Researcher: The target is the phenylacetic acid degradation protein PaaD: MTEATTQVPDDVRPNRAMMERDRASASMGLIVERDDPGHAVVSMRVRDDMTNGFHITHGGFVFALADTAFAIACNEDDRVTVAAGADISFLKSTVSGQTLTATAVRRSRVGRSGIYDVTVVDEQGDAVAEFRGRSRTTSQTF

The starting design is a nanobody: QVQLQESGGGLVQPGGSLRLSCAASGTDDVVVLLGWYRQAPGKERELVASITRSGNTNYAESVEGRFTISRDNVKNTLYLQMNSLKPEDTAMYYCRDVVEQSWGQGTQVTVSS

The two are predicted to dock like this:
């Protein structure tokens, strides 16, 4: 299950209420830069309190950023779509002060199942992580 | 297929100022992450400054306090105000759509007396 972000553009989308109540995304300072069906972009400034004992961004925060972008992208209509699984590969370490940007795009959607790819880049344009989310659309509505 | 066109480069004396512009076209969408990069002769291309659609910025240490990145989301245009220019700022300056990995053609900035 992914957690929605804090503030979104004024665009009206079915998943907006979920994102407005996501306290985890708010505490992380996630910013939704784009929120289209099957295409979402979320950014995050890495803070000092997001680093591990090696002063490198904790992988859990990189995962949460990618997962949030995935959650936004896969909630394309008024039915609730949840994570059924995810994989991440960490490609580059980052440090406090950097800005990470996660771009989620729909790869496929068949029936109630979807696959979405998320690429996380830093402000240099270097790939930080690659993430694949598997989604399941439920019968529940927002 | 975002197309990027830089302008505003030129020859300037040390301590002078220039303002670079980069117009993004070929899309109706606001470009999410834009950056200015530079490449001096014999050196690798390096990030100068970046800015997200929401206005969050990053600067290279060498330019912080002297350069200001900004953007106009209505015009999809990126700017770089360069003050207190130094000879080591001499480079070809490139605009980049970082997410889509598109580059402009570049505009030359030369700082010399």
């Amino acid at each position: 299950m992914t957690e929605a972000t804090t503030q979104v553009p004024d665009d009206v989308r079915p998943n907006r209420a979920m994102m407005e109540r996501d306290r985890a995304s708010a505490s992380m300072g996630l910013i939704v830069e784009r929120d289209d069906p099957g295409h979402a972009v979320v950014s995050m400034r890495v803070r000092d309190d997001m680093t591990n004992g090696f002063h490198i961004t904790h992988g859990g925060f990189v995962f949460a950023l990618a997962d949030t972008a995935f959650a936004i992208a896969c909630n394309e209509d008024d039915r609730v779509t949840v994570a059924a699984g995810a994989d991440i590969s960490f490609l580059k370490s980052t440090v406090s002060g950097q800005t990470l940007t996660a771009t989620a795009v729909r790869r496929s959607r068949v029936g109630r199942s979807g696959i979405y790819d998320v690429t996380v880049v830093d402000e240099q344009g270097d790939a930080v992580a690659e993430f694949r989310g598997r989604s399941r659309t439920t019968s529940q509505t927002f | 297929q975002v197309q990027l066109q830089e302008s505003g480069g030129g020859l300037v004396q040390p301590g002078g100022s220039l303002r670079l512009s980069c117009a993004a076209s070929g899309t109706d969408d606001v470009v999410v992450l834009l950056g200015w990069y530079r490449q001096a002769p014999g050196k690798e291309r390096e990030l100068v400054a970046s800015i997200t659609r929401s206005g969050n910025t990053n600067y290279a240490e060498s330019v912080e306090g002297r350069f200001t990145i900004s953007r106009d989301n209505v015009k999809n245009t990126l700017y770089l105000q360069m003050n207190s220019l130094k000879p080591e700022d001499t480079a070809m300056y490139y605009c980049r759509d970082v997410v889509e990995q598109s580059w402009g053609q570049g505009t030359q900035v030369t700082v010399s007396s």

How does it sit on the target?

Modeller: The structures here are computer models, and every effect on binding is predicted from them rather than measured. Residues are numbered sequentially along each chain, without an antibody numbering scheme.

The nanobody lies across several target strands and their neighbouring loops. In CDR2, Thr52, Arg53 and Ser54 hydrogen bond with target Glu33, while Asn56, Thr57 and Asn58 between them reach target Arg45, Gly97, Thr99 and Glu123. CDR1 meets target Glu33, Arg34 and Val41, and Val99 of CDR3 rests against target Thr103. Framework residues Tyr37 and Leu47 join Arg96 of CDR3 at the target loop around Gln124.

Researcher: What does Gln101Tyr, in CDR3, do?

Modeller: It is predicted to destabilize the complex greatly. Binder Gln101 only grazes target Gly125, and with tyrosine there the nanobody has no reliable modelled position. A rigid ring may fit poorly beside that loop, but the faint original contact does not explain so large a loss.

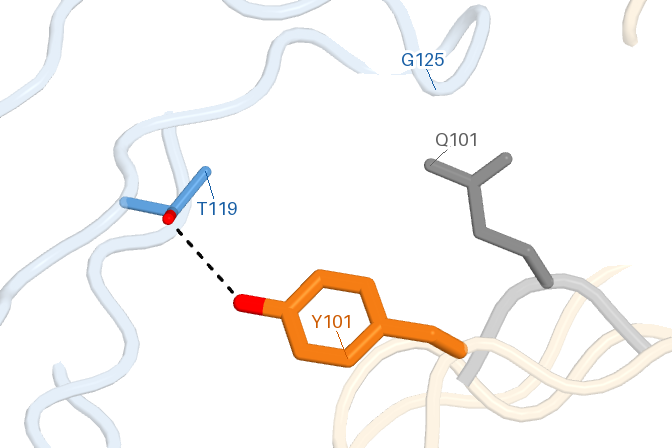
Gln101Tyr near target Thr119 and Gly125, with the old side chain in gray, the new one in orange and target residues in blue. Only one of the repeated predictions is pictured each time, with dashes for its possible hydrogen bonds; the description keeps to bonds found in a majority of the models.

Researcher: And Val98Tyr, in the same loop?

Modeller: This variant is expected to be a much weaker binder than the starting design, which remains the current lead. Binder Val98 brushes target Asp122 and Gly125, whereas the tyrosine variant cannot be placed with confidence. One possibility is that a space suited to valine cannot hold an aromatic ring.

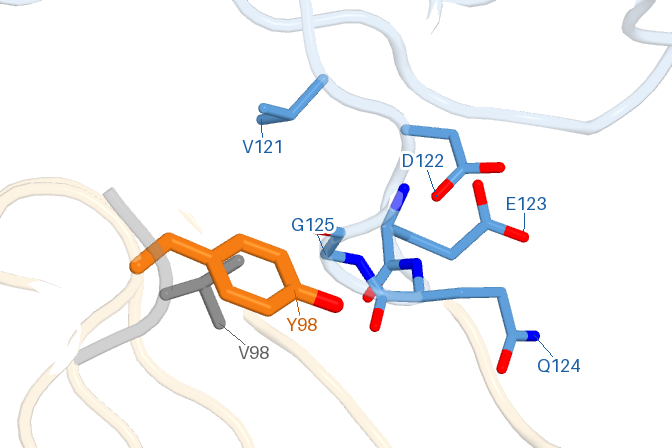
Val98Tyr laid onto the earlier design's pose, beside target residues Val121 through Gly125.

Researcher: How about Ser54Arg in CDR2?

Modeller: The predicted effect is strongly negative. Binder Ser54 hydrogen bonds to target Glu33 through both its backbone and its hydroxyl. Arginine might seem a natural partner for glutamate, yet no dependable arrangement emerges for this variant. The site probably needs the close geometry of a small hydroxyl more than it needs a positive charge.

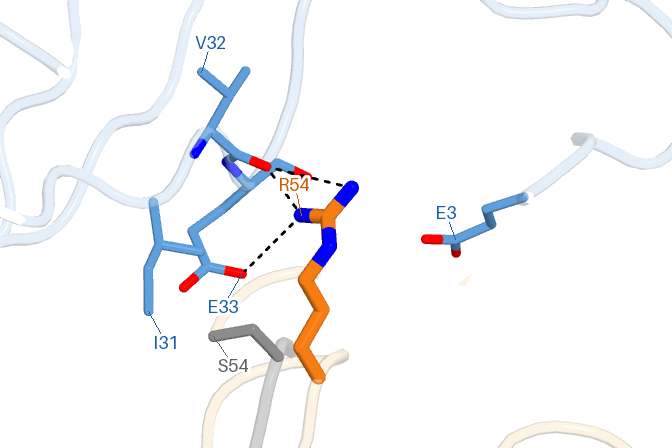
Ser54Arg with target Ile31, Val32 and Glu33.

Researcher: What happens with Thr57Ile, further along CDR2?

Modeller: It is predicted to stabilize the complex, and this variant becomes the current lead. Binder residue 57 hydrogen bonds to target Arg45 through its backbone, so isoleucine keeps the bond that threonine makes. Elsewhere, the backbone of binder Val30 loses its hydrogen bond to target Arg34. These contacts do not account for the gain.

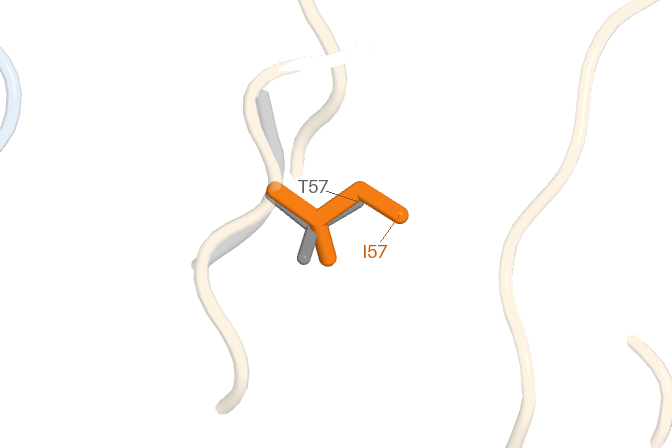
Thr57Ile, with no target residue close enough to be drawn.

Researcher: With Ile57 in place, how does Ser54Arg fare?

Modeller: Again it is expected to be a far weaker binder. Ser54 still holds target Glu33 by backbone and side chain in the current lead, and the arginine variant again has no trustworthy placement. The same result in both backgrounds suggests that the problem is local to position 54.

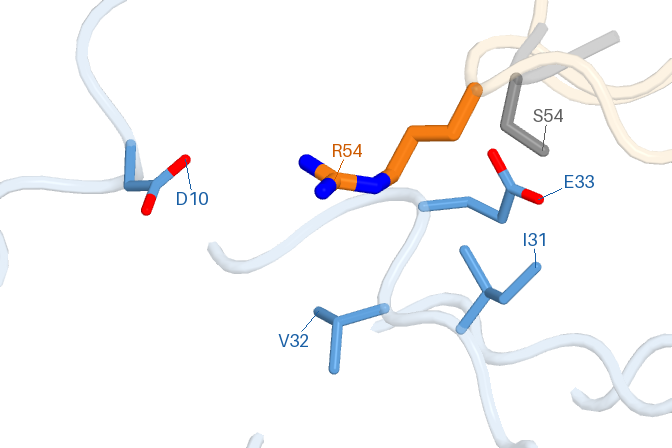
Ser54Arg in the Ile57 design, with target Asp10, Ile31, Val32 and Glu33.

Researcher: What about Val30Pro in CDR1?

Modeller: That edit is predicted to destabilize the complex severely. Neither Val30 in the current lead nor the proline keeps a steady contact with the target, so the contacts offer no explanation. Proline restricts the backbone and removes its amide hydrogen, which may force an unhelpful shape on this part of CDR1.

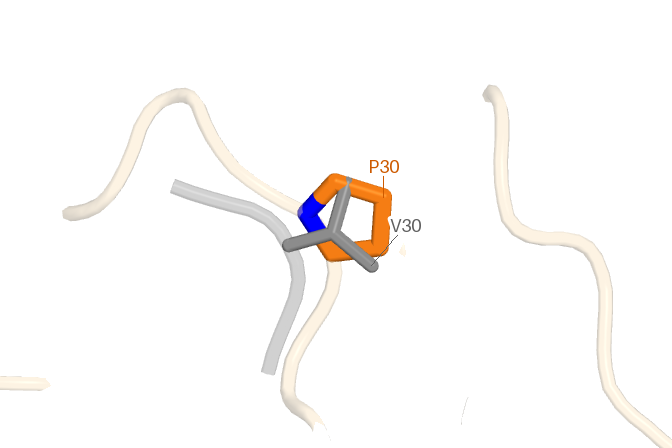
Val30Pro, with no target residue near enough to appear.

Researcher: Next door, what does Asp29Glu do?

Modeller: The predicted effect is about neutral, so Asp29 stays. Either acid lies against target Arg34 and forms a salt bridge with it, while sitting near the like charge of target Asp36. The extra methylene seems to leave that balance intact.

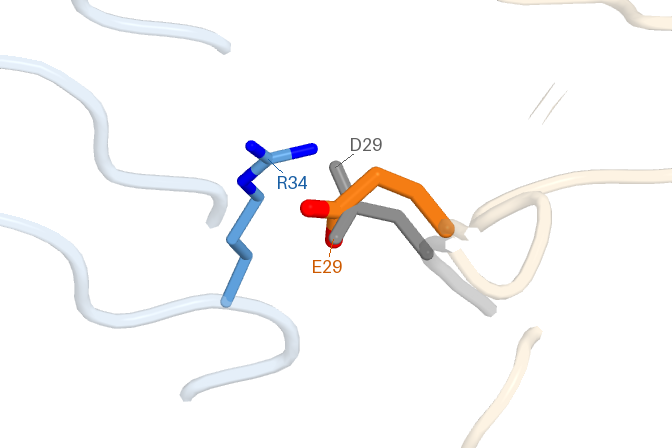
Asp29Glu beside target Arg34.

Researcher: And Val32Pro, also in CDR1?

Modeller: This variant is expected to be a stronger binder, and it becomes the current lead, carrying Thr57Ile+Val32Pro. Binder Val32 rests against target Glu33 and Val41; proline keeps the Val41 contact and leans on target Arg34 instead of Glu33. Meanwhile, binder Arg53 gains a hydrogen bond to the backbone of target Val32 and a salt bridge with target Glu33. The compact ring may settle CDR1 in a way that also seats CDR2 better.

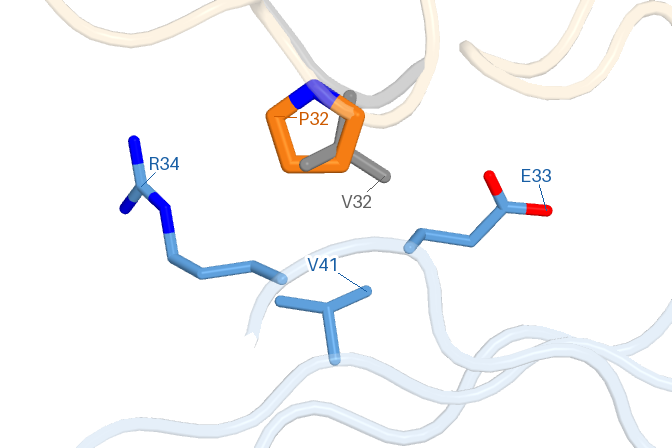
Val32Pro with target Glu33, Arg34 and Val41.

Researcher: What if that position changes again, with Pro32Tyr?

Modeller: The predicted effect is large and negative, so Pro32 is kept. Proline fits against target Arg34 and Val41, but where the tyrosine variant would sit is uncertain. Since valine and proline are both accommodated, the position appears to suit a small nonpolar side chain.

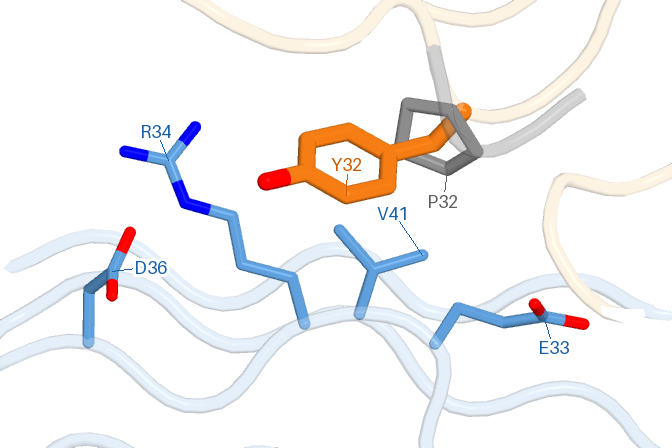
Pro32Tyr with target Glu33, Arg34, Asp36 and Val41.

Researcher: Back in CDR3, how does Val99Leu do?

Modeller: Its predicted effect is positive, and Leu99 joins Pro32 and Ile57 in the current lead. Valine touches target Thr103, whereas leucine lies against target Val41 and Thr101. Its longer reach plausibly covers more nonpolar surface on these strands, next to the patch that binder Pro32 occupies.

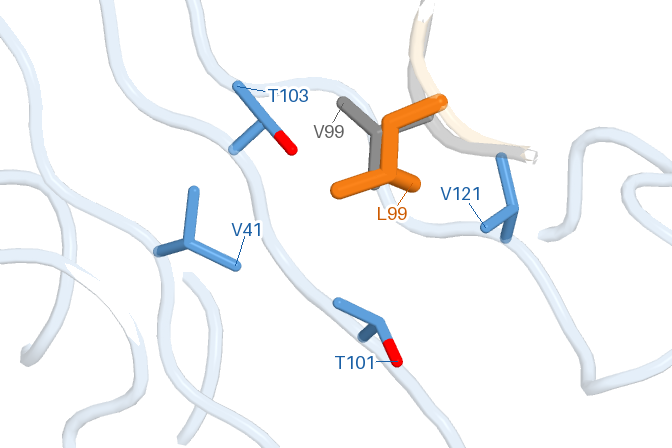
Val99Leu with target Val41, Thr101, Thr103 and Val121.

Researcher: What comes of Thr52Phe in CDR2?

Modeller: It is expected to be a weaker binder than the current lead. Binder Thr52 both touches and hydrogen bonds to target Glu33. Phenylalanine spreads over target Glu33, Ser43, Thr99 and Thr101 but cannot make that bond. Binder Asn56 also loses its hydrogen bond to target Thr99, and binder Asn58 loses its bond to the backbone of target Gly97 and its contact with target Glu123. The wider packing apparently does not repay the damage to this polar network.

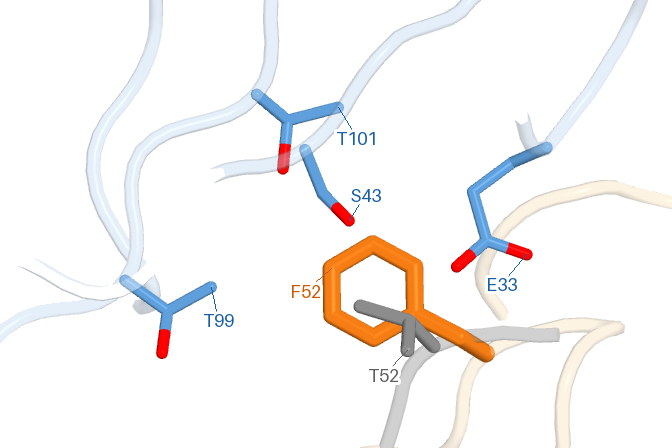
Thr52Phe with target Glu33, Ser43, Thr99 and Thr101.

Researcher: And the neighbouring edit, Arg53Thr?

Modeller: It is predicted to destabilize the complex sharply. Binder Arg53 lies along target Glu33, forms a salt bridge with it, and hydrogen bonds to the backbone of target Val32 and Glu33. Threonine offers only a bond from its own backbone to Glu33, presumably lacking the reach and charge for the rest. Binder Asp29 gains packing against target Arg34, which seems poor compensation.

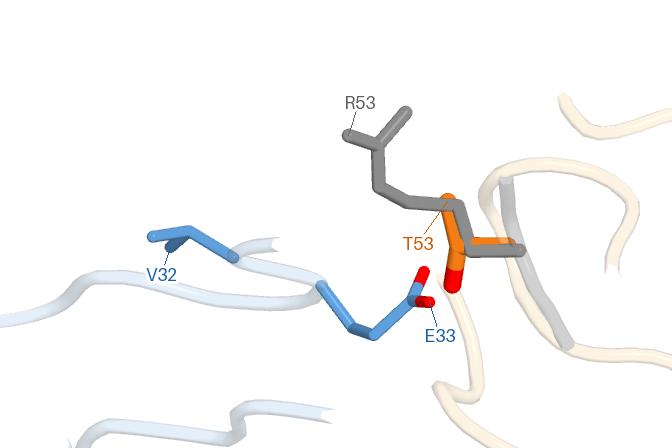
Arg53Thr with target Val32 and Glu33.

Researcher: What does Leu33Pro do in CDR1?

Modeller: A much weaker binder is expected. Binder Leu33 makes only glancing contact with target Thr101, and the proline variant has no reliably modelled fit. Losing so light a touch is unlikely to be the cause; proline may instead distort the backbone where CDR1 runs into the framework strand.

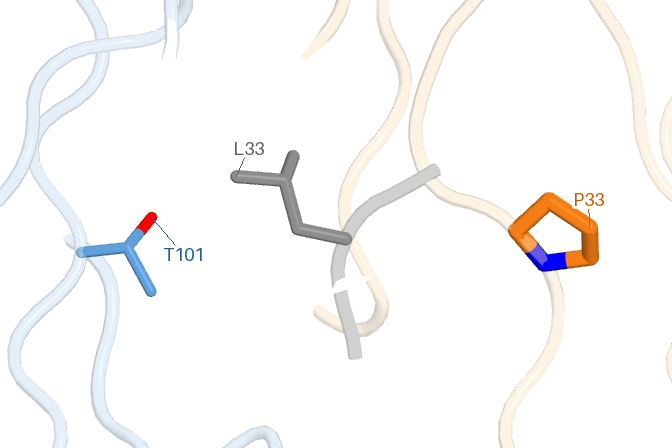
Leu33Pro laid onto the earlier design's pose, near target Thr101.

Researcher: What about reversing a CDR1 charge with Asp29Arg?

Modeller: Predicted binding is essentially unchanged, and the current lead keeps Asp29. Aspartate pairs with target Arg34 while sitting near the like charge of target Asp36. Arginine does the reverse, pairing with Asp36 while approaching Arg34. Attraction seems to come with repulsion for either sign, which also fits the neutral result for glutamate.

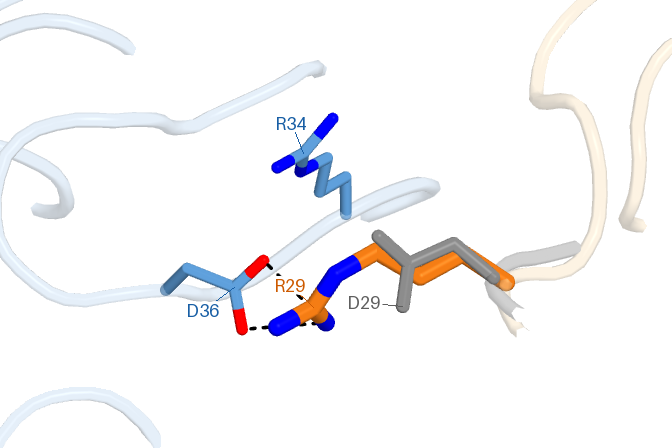
Asp29Arg with target Arg34 and Asp36.

Researcher: How does Arg53Phe fare in CDR2?

Modeller: The predicted effect is negative, so Arg53 stays. Like threonine, phenylalanine bonds to target Glu33 only through its own backbone, giving up the salt bridge and the hydrogen bonds to the target backbone. Both variants point to the value of arginine's charged, hydrogen-donating tip, though the contacts do not show why phenylalanine costs less.

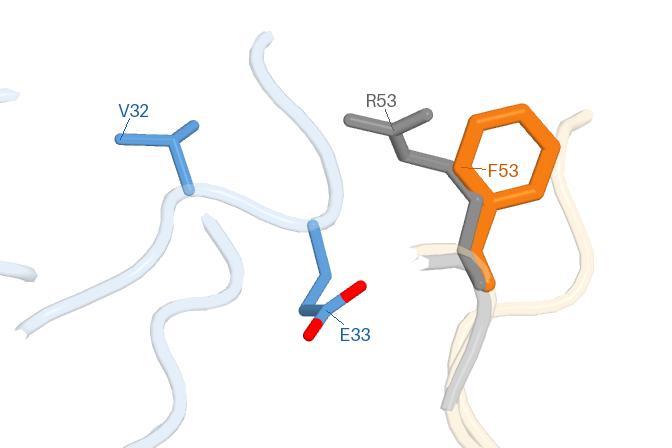
Arg53Phe with target Val32 and Glu33.

Researcher: Which design comes out best overall?

Modeller: The one carrying Val32Pro+Thr57Ile+Val99Leu. It is expected to be a much stronger binder than the starting design, and its interface is modelled with confidence. Its sequence is: QVQLQESGGGLVQPGGSLRLSCAASGTDDVVPLLGWYRQAPGKERELVASITRSGNINYAESVEGRFTISRDNVKNTLYLQMNSLKPEDTAMYYCRDVLEQSWGQGTQVTVSS

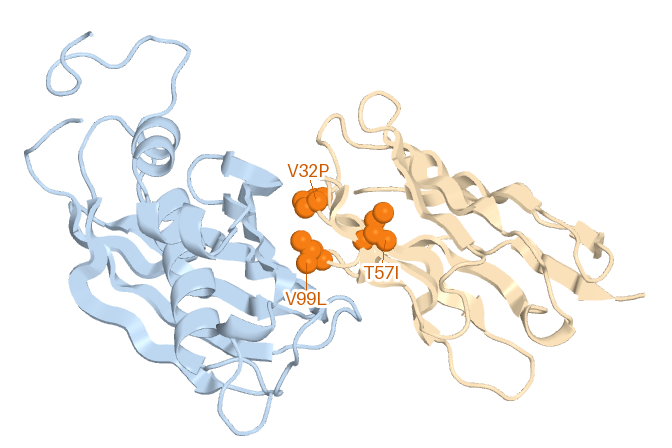
The whole final complex, with the target in pale blue, the binder in pale orange and the side chains of Pro32, Ile57 and Leu99 as orange spheres.

Researcher: So what does this target want from a binder?

Modeller: The predictions favor a polar CDR2 gathered around target Glu33, with small hydroxyl side chains at binder positions 52 and 54 and arginine at 53. Binder Asn56 and Asn58 extend that network toward target Arg45, Gly97 and Thr99, while binder Tyr37, Leu47 and Arg96 hold the loop around target Gln124, although no variant tests those residues.

Beside this, the predictions favor moderate nonpolar packing over target Val41, from proline at binder position 32 and leucine at 99. Isoleucine is preferred to threonine at 57 for reasons the contacts leave open, and position 29 accepts either charge.

They argue against aromatic rings at binder positions 32, 52, 53, 98 and 101, against arginine at 54, and against shortening Arg53 to threonine. Proline has to be judged site by site: it is predicted to help at 32 but to cost heavily at 30 and 33.